Tuning an antibody against a glutaredoxin domain

The target is a glutaredoxin domain-containing protein from unclassified Theionarchaea: MNYSLDKYTTHVKGENRGNIVMFTLNSCPWCRKTKQLLNTIGVEYSYVDIDCAAREDRQRLMETLEKWNPACIFPTVVINKDQCISGHNQFRIREALEKHQSTVDKEN

The starting binder is an antibody Fv: VH: DVQLVESGGGLVQPGGSRKLSCSASGFDFSDYHFHWVRQAPEKGLEWVAYIPLGSSFQYYADTVKGRFTISRDDPKNTLFLQMTSLRSEDTAMYYCVRQDQEGDTSLMDFWGQGTTLTVSS VL: DIVMTQATSSVPVTPGESVSISCRSSKSLVNRDGNTYLYWFLQRPGQSPQLLIYRASNRASGVPDRFSGSGSGTAFTLTISRLEAEDVGVYYCMQGFKALRTFGAGTKLELK

In silico complex, binder last:
Amino acid sequence: MNYSLDKYTTHVKGENRGNIVMFTLNSCPWCRKTKQLLNTIGVEYSYVDIDCAAREDRQRLMETLEKWNPACIFPTVVINKDQCISGHNQFRIREALEKHQSTVDKEN
Amino acid sequence: DVQLVESGGGLVQPGGSRKLSCSASGFDFSDYHFHWVRQAPEKGLEWVAYIPLGSSFQYYADTVKGRFTISRDDPKNTLFLQMTSLRSEDTAMYYCVRQDQEGDTSLMDFWGQGTTLTVSS
Amino acid sequence: DIVMTQATSSVPVTPGESVSISCRSSKSLVNRDGNTYLYWFLQRPGQSPQLLIYRASNRASGVPDRFSGSGSGTAFTLTISRLEAEDVGVYYCMQGFKALRTFGAGTKLELK
């Protein structure tokens, strides 16, 4: 499970506003819009395009997603291994980043 | 206008096979997820199968798992349900259903008119 | 599997009255994302199902405001105020909490 996630994770450099991991499909327009949003904001995040994984690894990646979001909505954004945001929800994503910006500032 | 048109139903014998089709128009087929939902005569709705955009995986109801296969042909704007080892309890109206993924919601927002499958000797 | 229960199978109605339809789930439909994945559909006689309510309380596009959804966790209600004759048909609840969807058995509204 962790091996498959590490193998297929793409890291995007940016400002650290917490641990941000997205479960995505490369073919999904809303997943691309969410990546564009995070890139425009300039935050550090990671993502896994499940449809780009080898067929034998896709089931394990989906099982990982199901633990966070049983509805398997794309994208799913997981912040700090805690908060889960389903779909391209710009308001909730920005709200979460502002909350986690305060947390990161305290740690620094 | 959004349209979903199912076809391929009809009469089939128990143990037989049938492939249902759903032709879509009025929207970008490749950007959506799809379901099959069925309704036996005088009965309620039963979810059957799901395929996301990109066809990377599929989910099935336990009642059809191993016998039915959902697939899609995005260049042809067509959804399929390949059915094998058919039983009398598979007799139903079969609906093609679009799942809208606009924004932060996933809605089963548009249903076809259905095609009737009858499994009878 | 999440079992969806609509205890009432049929309700005789008169236009103008207010009507409530109940649905219960065997498991909480509140997702980790804070949303409640309960949906309502109407199937009018001879027609395909139509989405009415998503995520427990949100009206789908084009649905009149006389339809309202409420409830939390495992117990849900669809309320129709000032019922109109075209509101007759079968109402289904559905869970979208898991990718494997399940429907209730339906509640039929029919004119007295």

Numbering runs sequentially along each chain. Antibody residues are marked heavy or light, and all others belong to the target. Every structure here is a computer model, and every outcome is a prediction drawn from those models.

At the start, CDR-H2 meets S27, C28, D51, M62, E66 and F74, while CDR-H3 reaches W30 and N89. The light chain covers the stretch from W68 to I73, along with C84, S86 and R92. Each variant is built on the current lead and compared with it.

1. What happens with heavy L53->V / light N35->Y? The pair is predicted to be beneficial and becomes the lead. In CDR-H2, the shorter valine stays against S27 but lets go of C28. In CDR-L1, the tyrosine brushes N89 as well as R92, which the asparagine already grazed. Its longer reach may help, but these small shifts do not show which change matters.

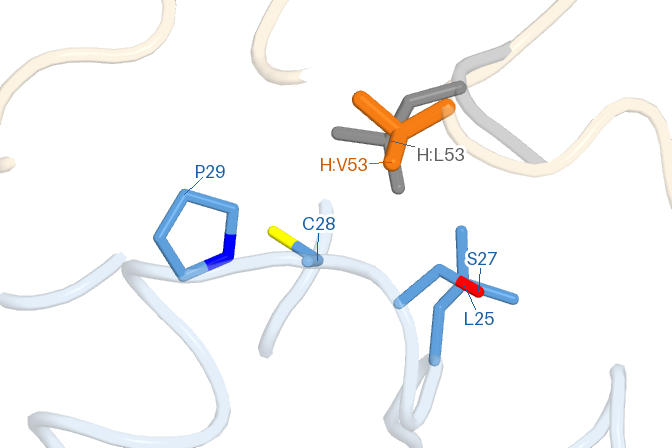
Heavy L53->V near target L25, S27, C28 and P29, with the old side chain gray, the new one orange and target residues blue. Throughout, dashed lines are the polar contacts of just the one model drawn; only those that persist from model to model count as bonds in the text.

2. How does light F97->D fare in CDR-L3? It is predicted to be deleterious and is dropped. The backbone hydrogen bond to A71 survives and heavy S106 gains contact with I73, but the ring that rested on P70 is gone. A plausible cost is placing a charge, which prefers water, beside nonpolar P70 and A71.

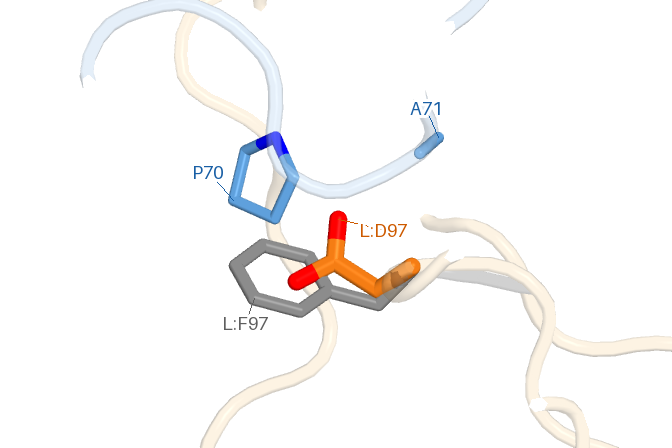
Light F97->D beside target P70 and A71.

3. What about light R32->Y / light F97->S? The predicted effect is deleterious, so the lead stands. The tyrosine keeps arginine's contact with W68 but misses C84, and the serine holds the A71 backbone bond without touching P70. Light N31 trades its hydrogen bond to N69 for contact with P70, while light Y35 gains a bond to R92. A polar residue may again suit light 97 poorly, though either change could be responsible.

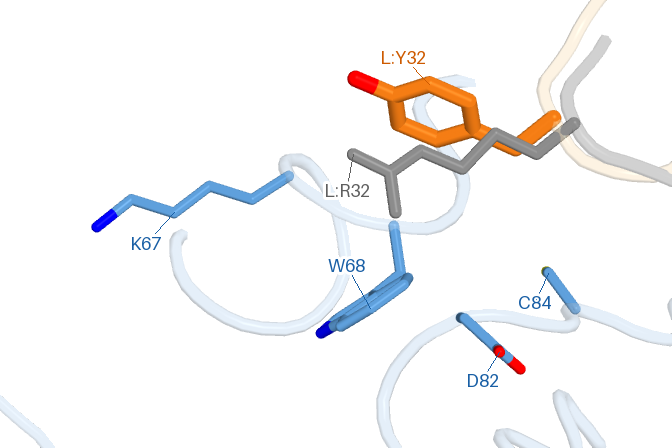
Light R32->Y with target K67, W68, D82 and C84.

4. What does heavy P52->Y do in CDR-H2? This change is predicted to be beneficial and is carried forward. Proline only grazed L25, whereas tyrosine lies against L25 and F74 and hydrogen-bonds to the backbone of C72. Its neighbors adjust: heavy V53 reaches C28, heavy F57 moves from F74 to L25 and I50, and heavy S56 loses its hold on D51 and R58. The likely gain is a ring that fills a hydrophobic patch while its hydroxyl finds a polar partner.

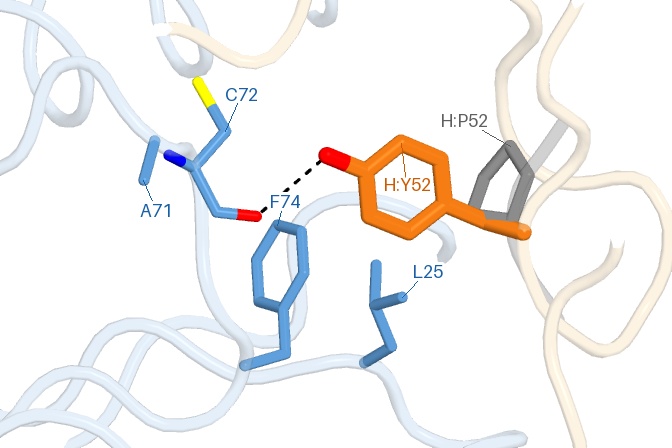
Heavy P52->Y among target L25, A71, C72 and F74.

5. Where does light N31->V / light D33->N take the design? The variant is predicted to be deleterious and is set aside. Valine touches P70 but cannot make the side-chain hydrogen bond to N69. The new asparagine keeps the C84 contact and the backbone bond to R92, but loses the bond to S86. Light R32 also leaves C84, and light Y35 loses a bond it had formed with N89. CDR-L1 seems to rely on this polar network.

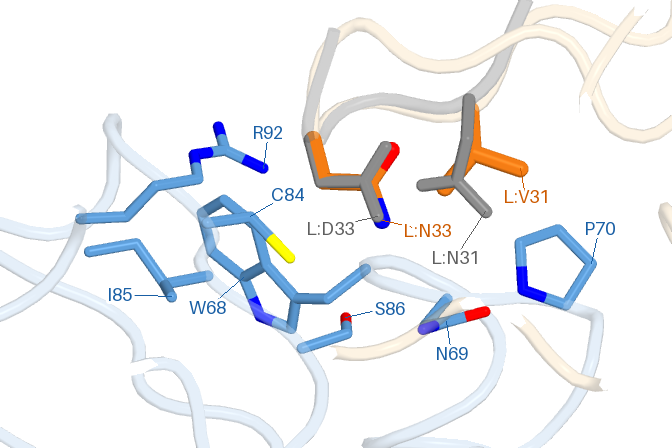
Light N31->V / light D33->N near target N69, P70, C84, S86 and R92.

6. And heavy Y52->D / light D33->P? Together they are predicted to be strongly deleterious, and neither is kept. The model finds no reliable placement for the antibody, so the new contacts cannot be read. Chemistry suggests that both could hurt: aspartate brings charge to the L25 and F74 patch, while proline constrains CDR-L1 and removes the side chain that bonded to S86.

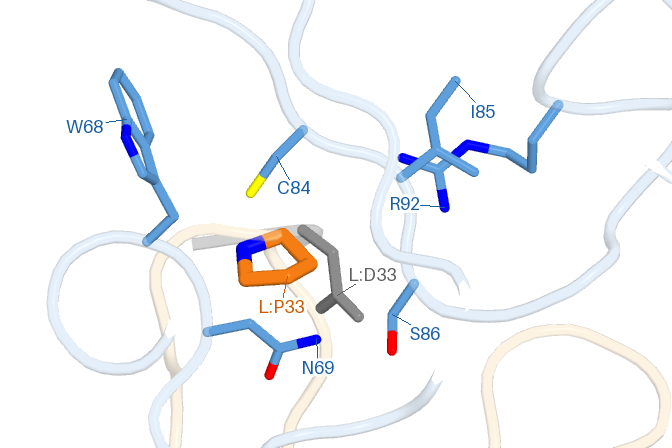
Light D33->P with target C84, I85, S86 and R92.

7. What comes of heavy S56->L / light Y35->E? The prediction is neutral, leaving the lead unchanged. Leucine settles against D51, which serine only skimmed. Glutamate forms a salt bridge with R92, replacing tyrosine's contact there and its hydrogen bond to N89. Heavy Y52 gains M62 and heavy F57 gains D51, but heavy V53 loses C28. These trades may simply cancel.

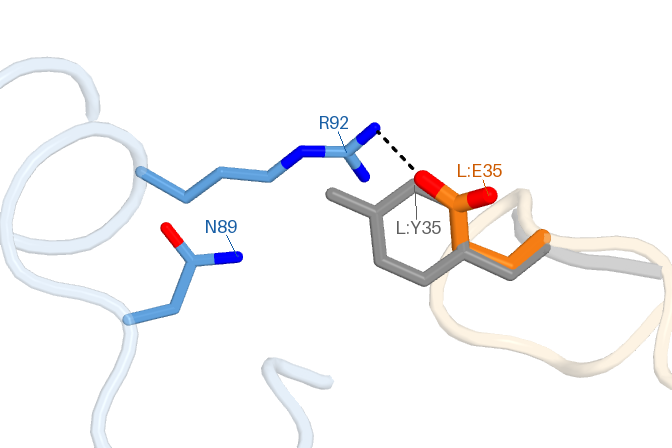
Light Y35->E beside target N89 and R92.

8. How does heavy S56->G / light R32->L compare? It too is predicted to be neutral and is not adopted. Glycine gives up serine's faint contacts with L25 and D51 and just grazes R58, while heavy F57 picks up D51. Leucine touches both W68 and C84, as arginine did, suggesting that light 32 contributes through its hydrocarbon portion more than its charge.

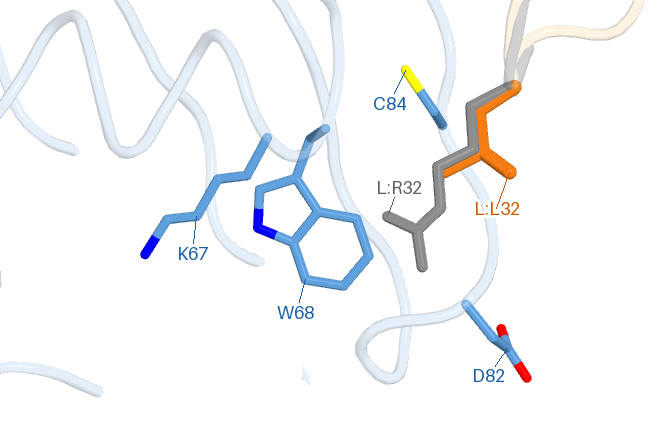
Light R32->L with target K67, W68, D82 and C84.

9. What follows from heavy Y52->W / heavy S106->G? A strongly deleterious effect is predicted, and the lead stays. Tryptophan covers L25, M62, C72 and F74 but lacks tyrosine's bond to the C72 backbone. In CDR-H3, glycine loses serine's faint touch on I73. Heavy F57 leaves L25, although heavy D104 gains a bond to N89. The lost hydroxyl, the bulkier ring or a floppier loop could each outweigh the wider coverage.

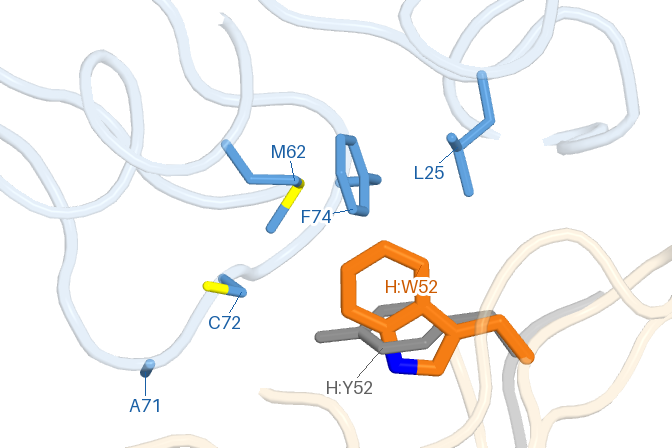
Heavy Y52->W among target L25, M62, A71, C72 and F74.

10. What is the effect of light Y37->M in CDR-L1? It is predicted to be neutral, so tyrosine remains. Methionine only brushes I73, where the ring sat firmly, and light D33 loses contact with C84. Close packing here appears to be dispensable.

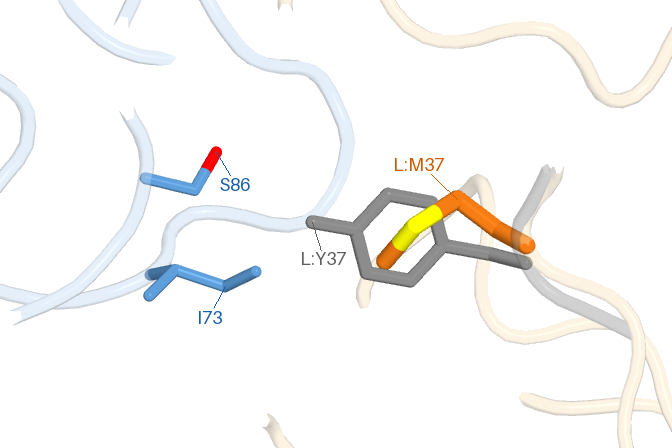
Light Y37->M near target I73 and S86.

11. And light Y37->W at the same position? Again the predicted effect is neutral, and the lead is unchanged. Tryptophan rests against I73 as tyrosine does. The site seems to have room for a larger ring but offers it no new partner.

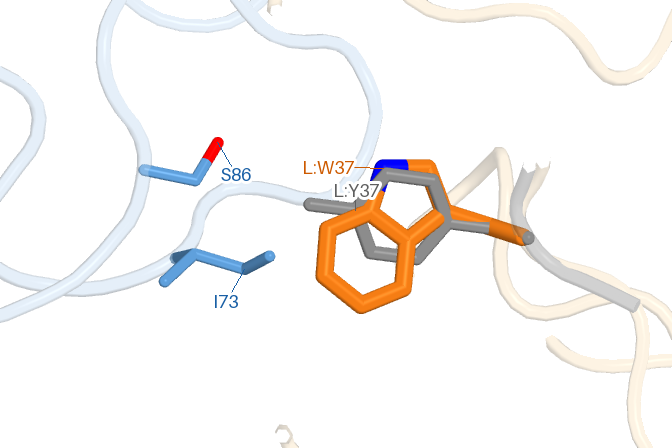
Light Y37->W near target I73 and S86.

12. What happens with heavy D31->N / heavy Y59->D / heavy G103->V / light G96->D? The set is predicted to be strongly deleterious and is discarded. Heavy N31 keeps the contact with P29, but heavy D59 loses tyrosine's packing against M62 and its bond to E66, whose charge may repel it. Heavy V103 and light D96 lose the glycines' slight contacts, with W30, G87 and H88 and with A71 respectively. The bonds from heavy Y52 to C72 and light A99 to P70 also vanish, despite new contacts elsewhere with D51 and A71. Replacing the glycines may distort the loops, but no single cause is isolated.

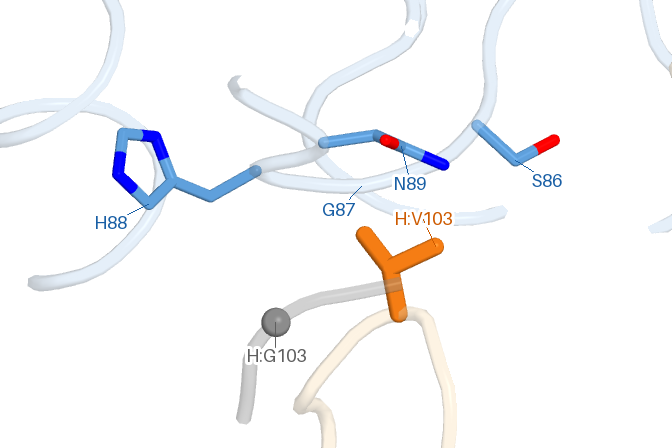
Heavy G103->V beside target S86, G87, H88 and N89.

13. How does heavy Y32->H / heavy G54->S / heavy S106->V / light A56->V turn out? Predicted to be beneficial, it becomes the new lead. Heavy S54 hydrogen-bonds to S27, which glycine only grazed, and heavy V106 sits against I73 more fully than serine did. Heavy 32 and light 56 make no lasting target contact before or after. Heavy Y52 gains M62, heavy S56 bonds to R58, heavy F57 exchanges L25 and I50 for Q59, and light Y35 loses its N89 bond. The well-matched pairings at S27 and I73 are plausible contributors, though neither is tested alone.

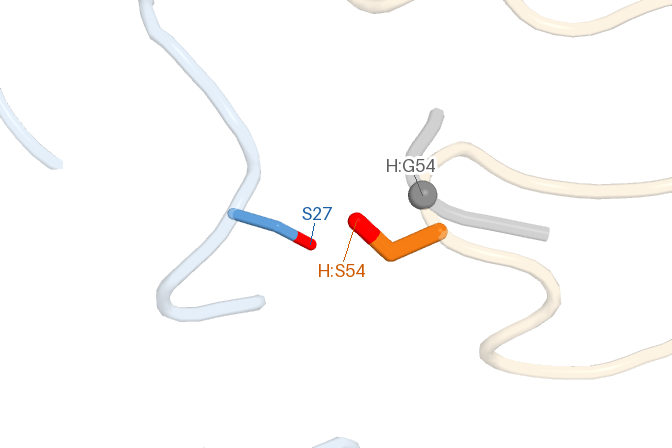
Heavy G54->S beside target S27.

14. What about heavy V53->A / heavy F57->R / heavy E102->P / light Y37->E? This variant is predicted to be strongly deleterious and goes no further. No dependable complex emerges, so any explanation rests on the old contacts. Alanine offers less surface to S27 and C28, arginine brings positive charge near R58 and M62, proline constrains the loop at W30, and glutamate puts charge beside hydrophobic I73.

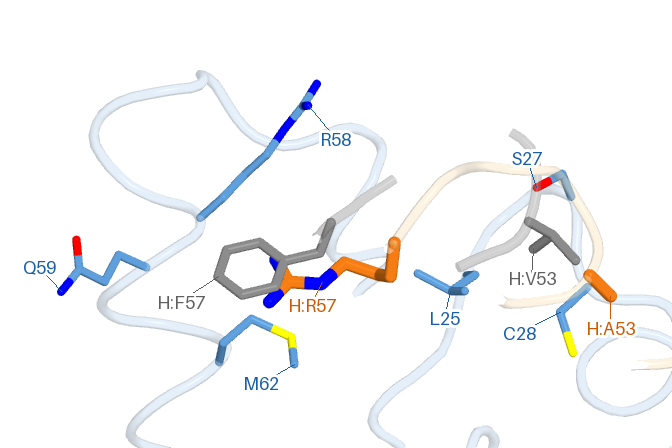
Heavy F57->R / heavy V53->A near target S27, C28, R58, Q59 and M62.

15. What does light F97->V do? The change is predicted to be neutral, and phenylalanine stays. Valine keeps the A71 backbone bond and loses the P70 contact, just as aspartate and serine did in earlier leads. That lost contact therefore explains little by itself, and nonpolar character may be what counts.

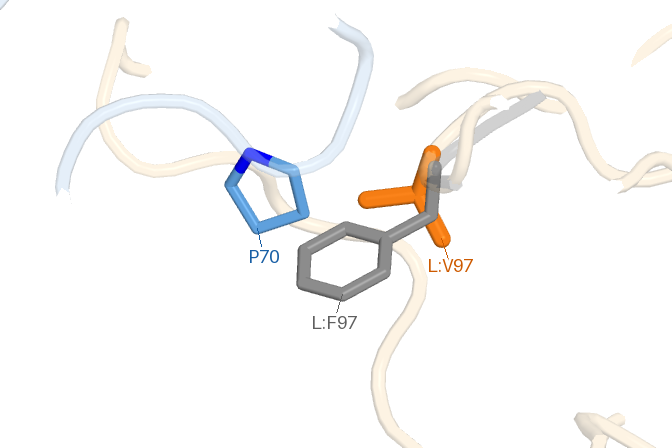
Light F97->V beside target P70.

The best design is variant 13, which also carries the changes from variants 1 and 4. Its interface is modeled with confidence, and its predicted binding is far better than that of the start: VH: DVQLVESGGGLVQPGGSRKLSCSASGFDFSDHHFHWVRQAPEKGLEWVAYIYVSSSFQYYADTVKGRFTISRDDPKNTLFLQMTSLRSEDTAMYYCVRQDQEGDTVLMDFWGQGTTLTVSS VL: DIVMTQATSSVPVTPGESVSISCRSSKSLVNRDGYTYLYWFLQRPGQSPQLLIYRVSNRASGVPDRFSGSGSGTAFTLTISRLEAEDVGVYYCMQGFKALRTFGAGTKLELK

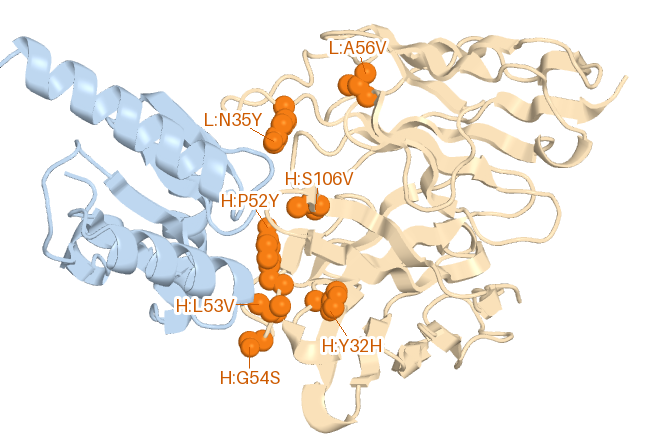
The final complex, with the target pale blue, the binder pale orange and the side chains that differ from the start as orange spheres.

So what does this target want? The predictions most clearly favor tyrosine at heavy 52, with its ring against L25, M62 and F74 and its hydroxyl at the C72 backbone. Around it, the favored design has a small hydrogen-bonding residue at heavy 54 for S27, valines at heavy 53 and 106 for C28 and I73, and aromatics at heavy 57 and 59 for M62 and E66, though these choices are only tested in combination. Heavy 101 to 104 hold W30 and the stretch from G87 to N89.

In the light chain, the predictions favor keeping polar light N31 and light D33 for N69 and S86, and a nonpolar residue at light 97, whose backbone joins that of light A99 in gripping A71 and P70. Light 37 accepts several large, uncharged side chains, and heavy 56 and light 32 and 35 allow some latitude.

They argue against aspartate at light 97 and, less directly, against charges beside the other hydrophobic patches, new prolines in contact loops, and replacing the glycines at heavy 103 and light 96.